# Side-chain changes in a minibinder against HPr

The target was the phosphocarrier protein HPr from Kurthia.

Target sequence: MVSKAYTITAKEGLHARPCSLIVTEAMKYTADLSLAYNESEKNLKSIMAIMALGVPHNATIEIRANGADEEAALEAINAIIYAEKLAQ

Starting binder sequence: DEEEEEEEETGEEAAARRRFVDWFMRSFSDPTLELLVRHVEEAARDPETRRHARRLLRLIRRARRVRDRRRKRRIARRIFRVALAIVRIQERQQ

Computed backbone of the complex, before any changes:
Amino acid sequence: MVSKAYTITAKEGLHARPCSLIVTEAMKYTADLSLAYNESEKNLKSIMAIMALGVPHNATIEIRANGADEEAALEAINAIIYAEKLAQ
Amino acid sequence: DEEEEEEEETGEEAAARRRFVDWFMRSFSDPTLELLVRHVEEAARDPETRRHARRLLRLIRRARRVRDRRRKRRIARRIFRVALAIVRIQERQQ
Repeated sequence: MVSKAYTITAKEGLHARPCSLIVTEAMKYTADLSLAYNESEKNLKSIMAIMALGVPHNATIEIRANGADEEAALEAINAIIYAEKLAQ
Repeated sequence: DEEEEEEEETGEEAAARRRFVDWFMRSFSDPTLELLVRHVEEAARDPETRRHARRLLRLIRRARRVRDRRRKRRIARRIFRVALAIVRIQERQQ
């Protein structure tokens, strides 16, 4: 298992567009992928689950990857987080 | 707002619902709404989530037609609850 924590600095939080990009990318990997926030851990491959979290501005989240392609998966999600300027 | 007590939600769920509703009210041509609809359509193929998914699709179509903002927000709150019910079923399947 690999993981990385982020502070969401985007003013709108983890809003709809970056959610969709992250979920779409996550679906390309076989690893178990999750987003942890405030004692909740949700499937990163479920747009409904991630949107239901409603991750706000200044939230701390953790992306967790566990599986054969876990490192590649985490790298891909990490790249989206920075490309969409969700965290600094 | 007059129905908050009936929802029996946790504080976290209420906050998530409010953020979802705010987004939904702005989402007229947002690609994320298309992704959501596609995932709901996939849930309609699963017998365990089919009823909830079909209900959710109908609610989305209704909300897009309704012009009254207060009524639209009430429908959006129901959309969130049905979506959460689908998520809970899917989590039990894992």

No binding measurements were used here, and every structure and outcome was computed.

## W23F+D30I

W23F+D30I was predicted to impair binding severely. In helix 1 of the parent sequence, W23 lay against target A16 and M51, while loop residue D30 had no stable contact. The candidate could not be placed reliably on HPr, and the effects of the smaller ring and the lost charge could not be separated.

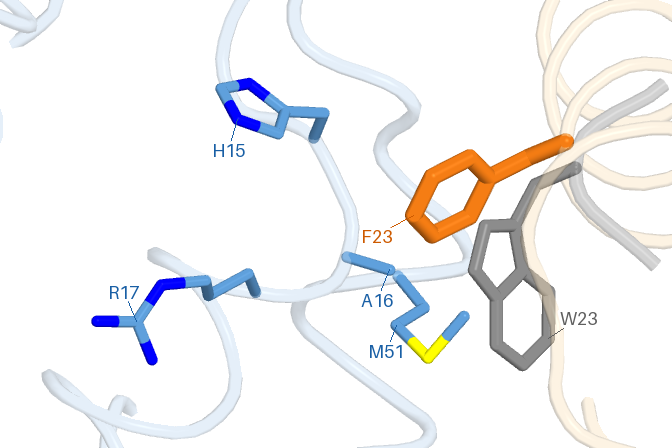
W23F overlaid on the parent's pose near target H15, A16, R17 and M51, with the old side chain gray, the new one orange and target residues blue. In every panel, a dashed line is a polar contact in that particular model; some don't hold up in repeat predictions, and the text doesn't count them.

## P31E

The P31E candidate was inferior by the score. P31, in helix 2, had no lasting contact, and glutamate only grazed target S20. Binder H39 gained contact with target M48 as binder I86 lost it. Proline may have helped shape the start of the helix.

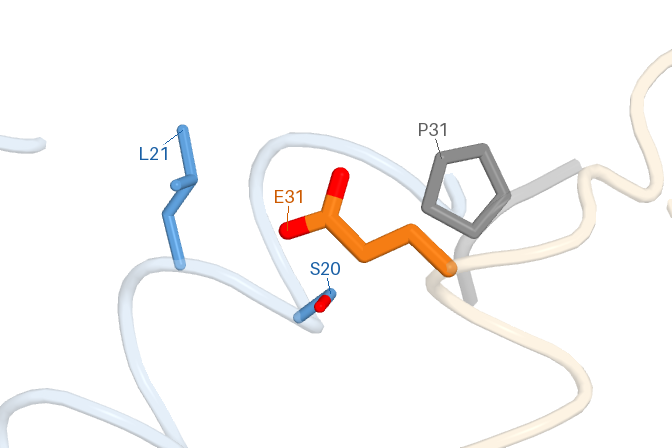
P31E beside target S20 and L21.

## R19M+F80L

A large loss of binding was predicted for R19M+F80L. Binder R19 had hydrogen-bonded to the backbone of target G54 and rested against G54 and P56, while F80, in helix 4, covered target A52. Methionine cannot supply that bond and leucine offers less surface, so either change might explain why no dependable complex emerged.

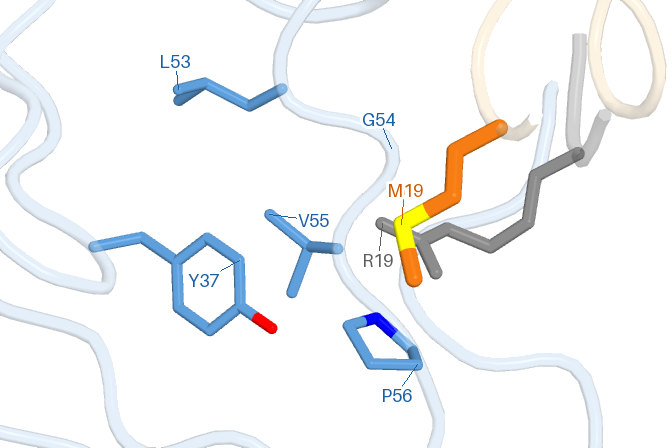
R19M near target Y37, L53, G54, V55 and P56.

## V40A

V40A left the score essentially unchanged, and the parent sequence was kept. In helix 2, valine had leaned on target M48, which alanine scarcely reached. The contact appeared dispensable, perhaps because several other binder side chains surrounded that methionine.

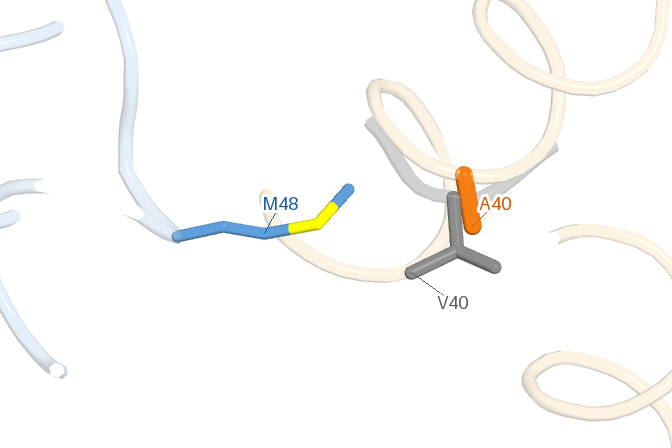
V40A next to target M48.

## L56N

L56N was markedly inferior by the score. Leucine, in helix 3, had only brushed target M48, and asparagine made no persistent contact. Binder R19, T32 and V40 also lost their contacts with target P56, A16 and M48, respectively. Such scattered losses suggested that the leucine supported the helical bundle, a task poorly suited to a polar amide.

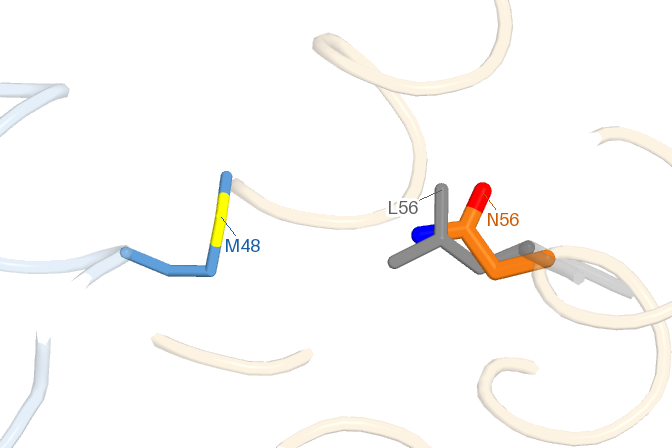
L56N near target M48.

## L84F+V87I

Together, L84F+V87I were predicted to impair binding greatly. In helix 4, L84 had lightly touched target A52, and V87 had sat against target M48 and A49. Both replacements were larger and might have crowded this surface, but the modelled complex was too uncertain to show it.

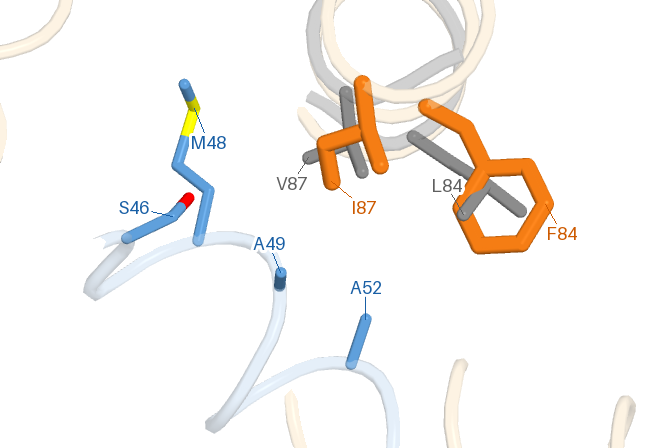
V87I and L84F facing target S46, M48, A49 and A52.

## F28D

F28D was predicted to improve binding and became the parent sequence. Neither residue at this loop position held a contact with HPr, so the interface did not explain the gain. Aspartate may simply have suited the binder's loop better than a hydrophobic ring.

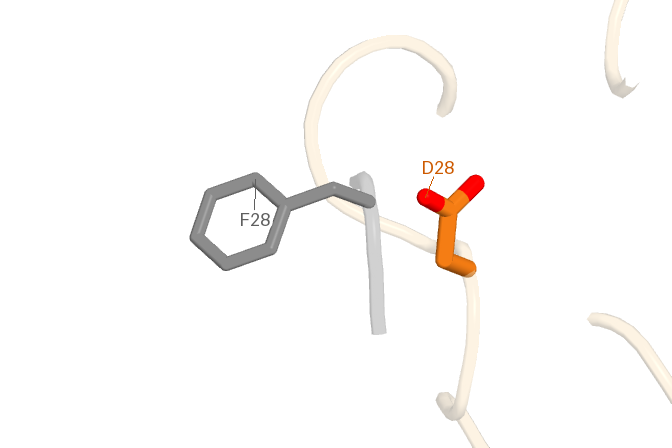
F28D, with no target residue close enough to be drawn.

## W23Y+E91Q

By the score, W23Y+E91Q was far inferior. The changes replaced the tryptophan lying against target A16 and M51 and removed the charge behind the salt bridge from binder E91, in helix 4, to target K42. No trustworthy binding mode remained, and neither change could be singled out.

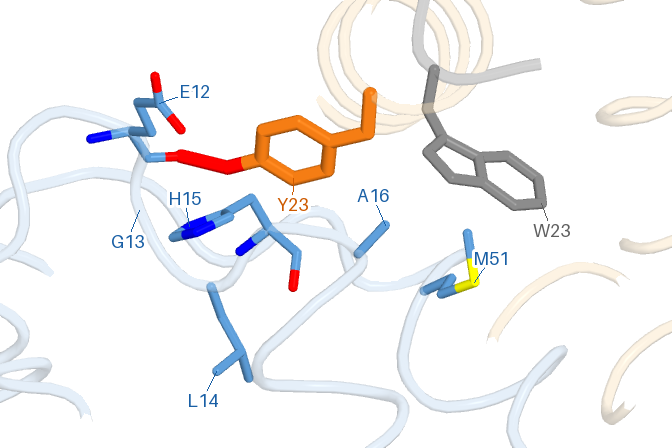
W23Y near target E12, G13, L14, H15, A16 and M51.

## L36M

L36M made little difference to predicted binding and was not retained. Leucine in helix 2 had contacted target I47 and M48; methionine kept only M48, while binder T32 picked up I47. Either hydrophobic side chain seemed adequate here.

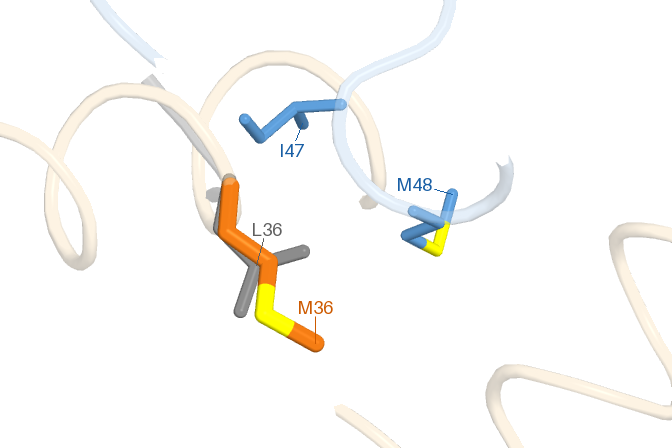
L36M beside target I47 and M48.

## H39Q+A83I

H39Q+A83I proved superior by the score, and both changes were carried forward. In helix 2, Q39 kept the histidine's contact with target I47 and added hydrogen bonds to the backbone of target K45 and I47. In helix 4, I83 met target M48, as alanine had, but with a larger nonpolar side chain. The flexible amide, the extra hydrophobic surface or both could have produced the gain.

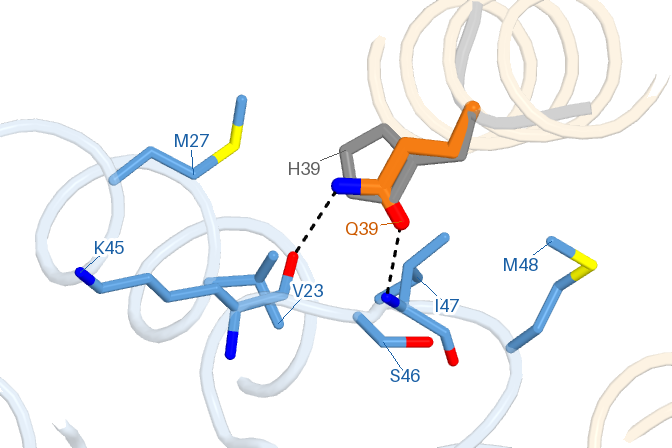
H39Q among target V23, M27, K45, S46, I47 and M48.

## F20V+E91N

F20V+E91N was predicted to impair binding. V20, in helix 1, still reached target M51, but N91 hardly met target K42 and could not retain the salt bridge. Contacts from binder Q39 to target I47 and from binder F80 to target A52 also disappeared. The lost charge pair was a plausible cause, though it was not tested alone.

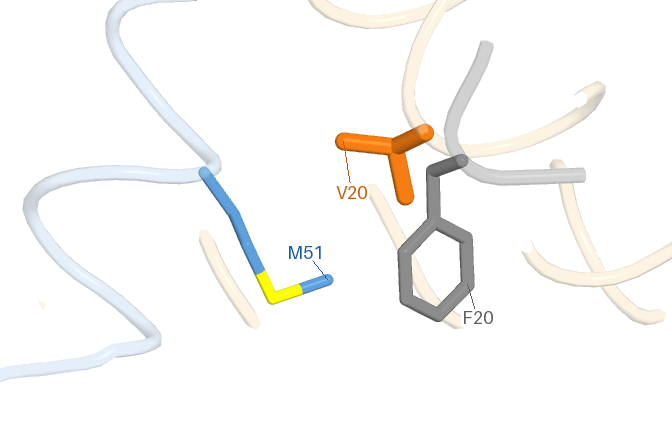
F20V against target M51.

## E12H+F20N

E12H+F20N scored about level with the parent sequence, which was retained. In helix 1, H12 traded the glutamate's hydrogen bond to target N38 for contact with target Y37 and a bond to the backbone of target L53. N20 stayed against target M51 and hydrogen-bonded to its backbone. Binder F80 moved from target A52 to M51, and binder L84 lost A52, so gains and losses may have cancelled.

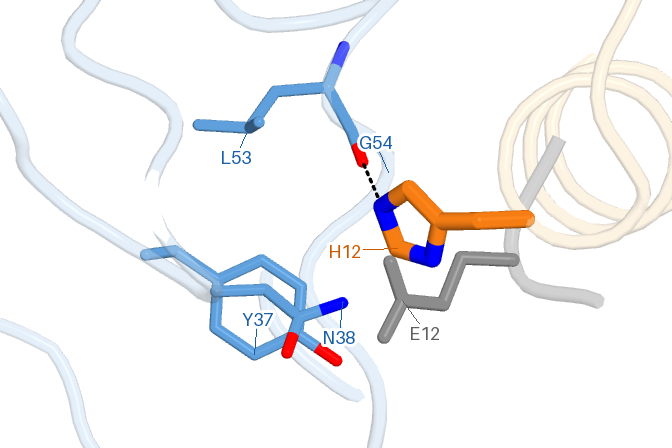
E12H near target Y37, N38, L53 and G54.

## L35N+V87N

Predicted binding was badly impaired by L35N+V87N. L35, in helix 2, had covered target S20, V23 and I47, whereas N35 held none of them. N87 remained against target M48 and A49, placing a polar group on nonpolar surface. The binder shifted: its W23 left target M51 for H15, its T32 lost target S20 to binder L36, and its R26 paired with target E12. These new contacts apparently did not compensate for the lost hydrophobic packing.

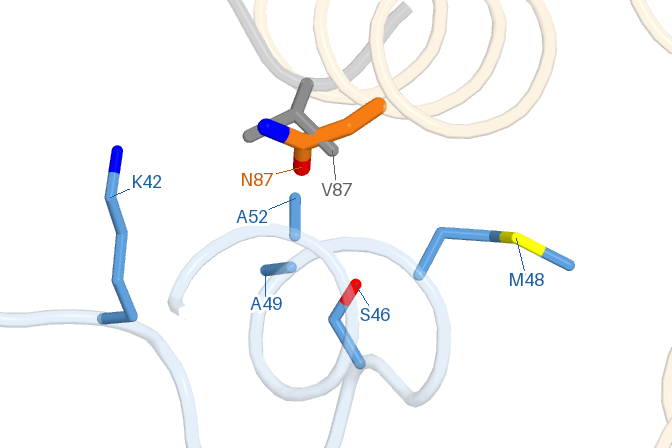
V87N near target K42, S46, M48, A49 and A52.

## W23D+T32A

W23D+T32A was predicted to improve binding and gave the new parent sequence. D23 gave up the tryptophan's contact with target M51, but lay against target H15 and A16 and hydrogen-bonded to the A16 backbone. A32, in helix 2, kept target A16 while losing the threonine's contact and hydrogen bond with target S20. Binder L84 also left target A52. The new backbone bond may have outweighed these losses, although neither change was isolated.

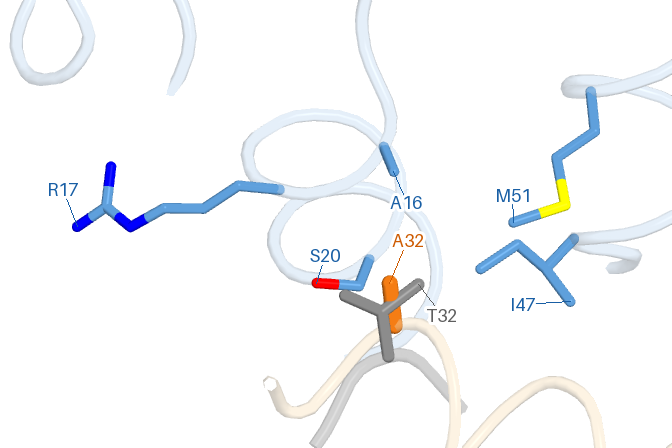
T32A near target A16, R17, S20, I47 and M51.

## A32D+V87Y

The score placed A32D+V87Y far below the parent sequence. D32 exchanged contact with target A16 for a salt bridge to target R17. Y87 hydrogen-bonded to target K42 and touched K42, A49 and A52, but no longer M48, while binder L35 lost target S20. The added polar interactions seemed a poor trade for close nonpolar contact.

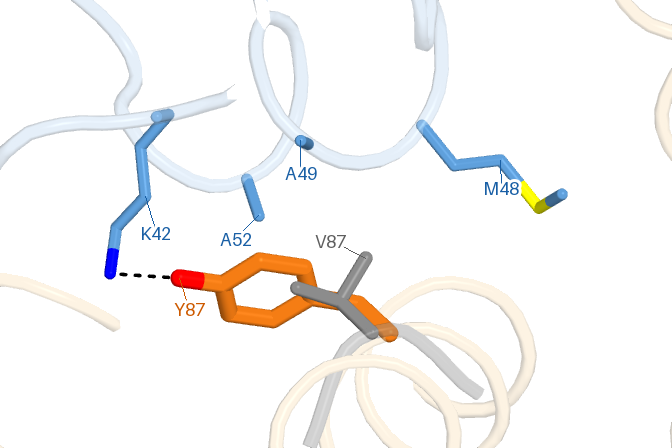
V87Y beside target K42, M48, A49 and A52.

## D23Q

D23Q had no appreciable effect on predicted binding, so aspartate stayed. Glutamine preserved the contact with target H15 and the bond to the A16 backbone but no longer nestled against A16, and binder Q39 gained contact with target S46. This suggested that hydrogen bonding mattered more than charge at position 23.

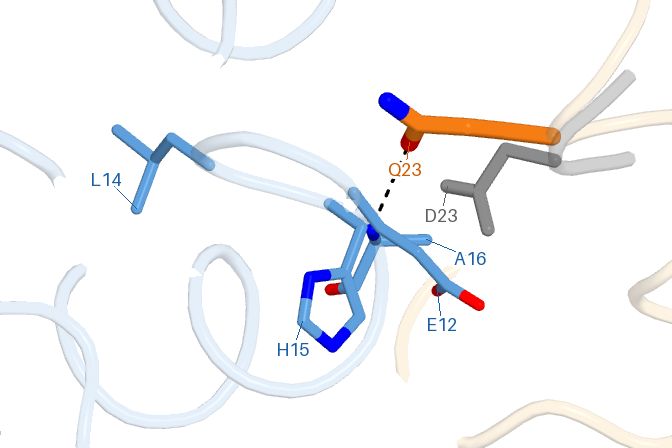
D23Q near target E12, L14, H15 and A16.

## L35Y+V87P

L35Y+V87P was predicted to impair binding drastically, and no credible complex was obtained. Tyrosine may have been too bulky for the leucine's site on target S20, V23 and I47. Equally, proline may have distorted helix 4 where valine had met target M48 and A49.

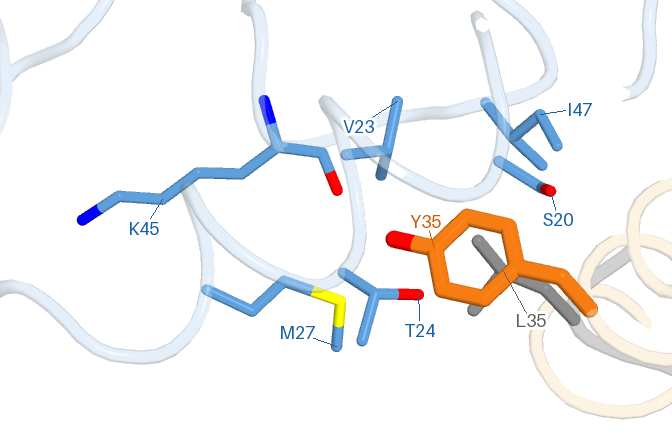
L35Y overlaid on the parent's pose near target S20, V23, T24, M27, K45 and I47.

## The resulting design and the preferences of HPr

The best design carried W23D+F28D+T32A+H39Q+A83I. It was far superior to the starting binder by the score, and its interface was predicted with confidence.

Final binder sequence: DEEEEEEEETGEEAAARRRFVDDFMRSDSDPALELLVRQVEEAARDPETRRHARRLLRLIRRARRVRDRRRKRRIARRIFRVILAIVRIQERQQ

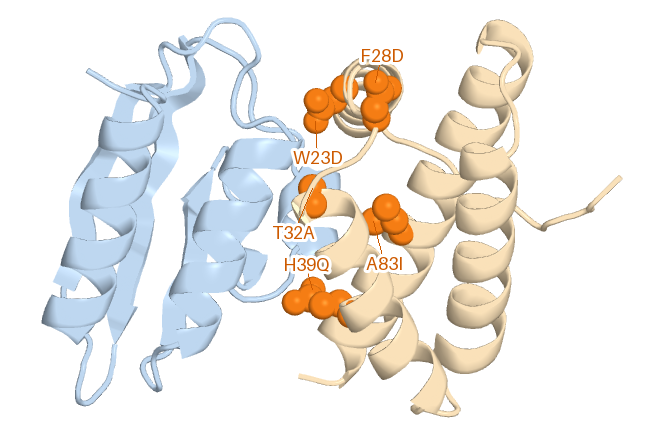
The final complex, with the target pale blue, the binder pale orange and side chains differing from the start as orange spheres.

The predictions favored a hydrophobic center around target I47, M48 and A49, covered by the aliphatic binder residues L35, L36, I83, I86 and V87. Binder F20 and F80 extended it to target M51 and A52, with a small A32 against target A16. Methionine was tolerated at binder position 36 and alanine at 40, as was asparagine at 20 alongside E12H.

Around this center, the favored designs offered polar side chains to the target backbone: R19 to G54, aspartate or glutamine at 23 to A16, and Q39 to K45 and I47. They also kept binder E91 paired with target K42 and, away from the interface, preferred aspartate to phenylalanine at binder position 28.

The predictions argued against the binder changes L56N and P31E, although both original residues had little or no target contact. Every candidate that replaced binder R19, L35, F80, V87 or E91 also fared worse, but always with a second change present. V87 warranted particular caution, since larger, polar and helix-breaking replacements all appeared in candidates with much weaker predicted binding.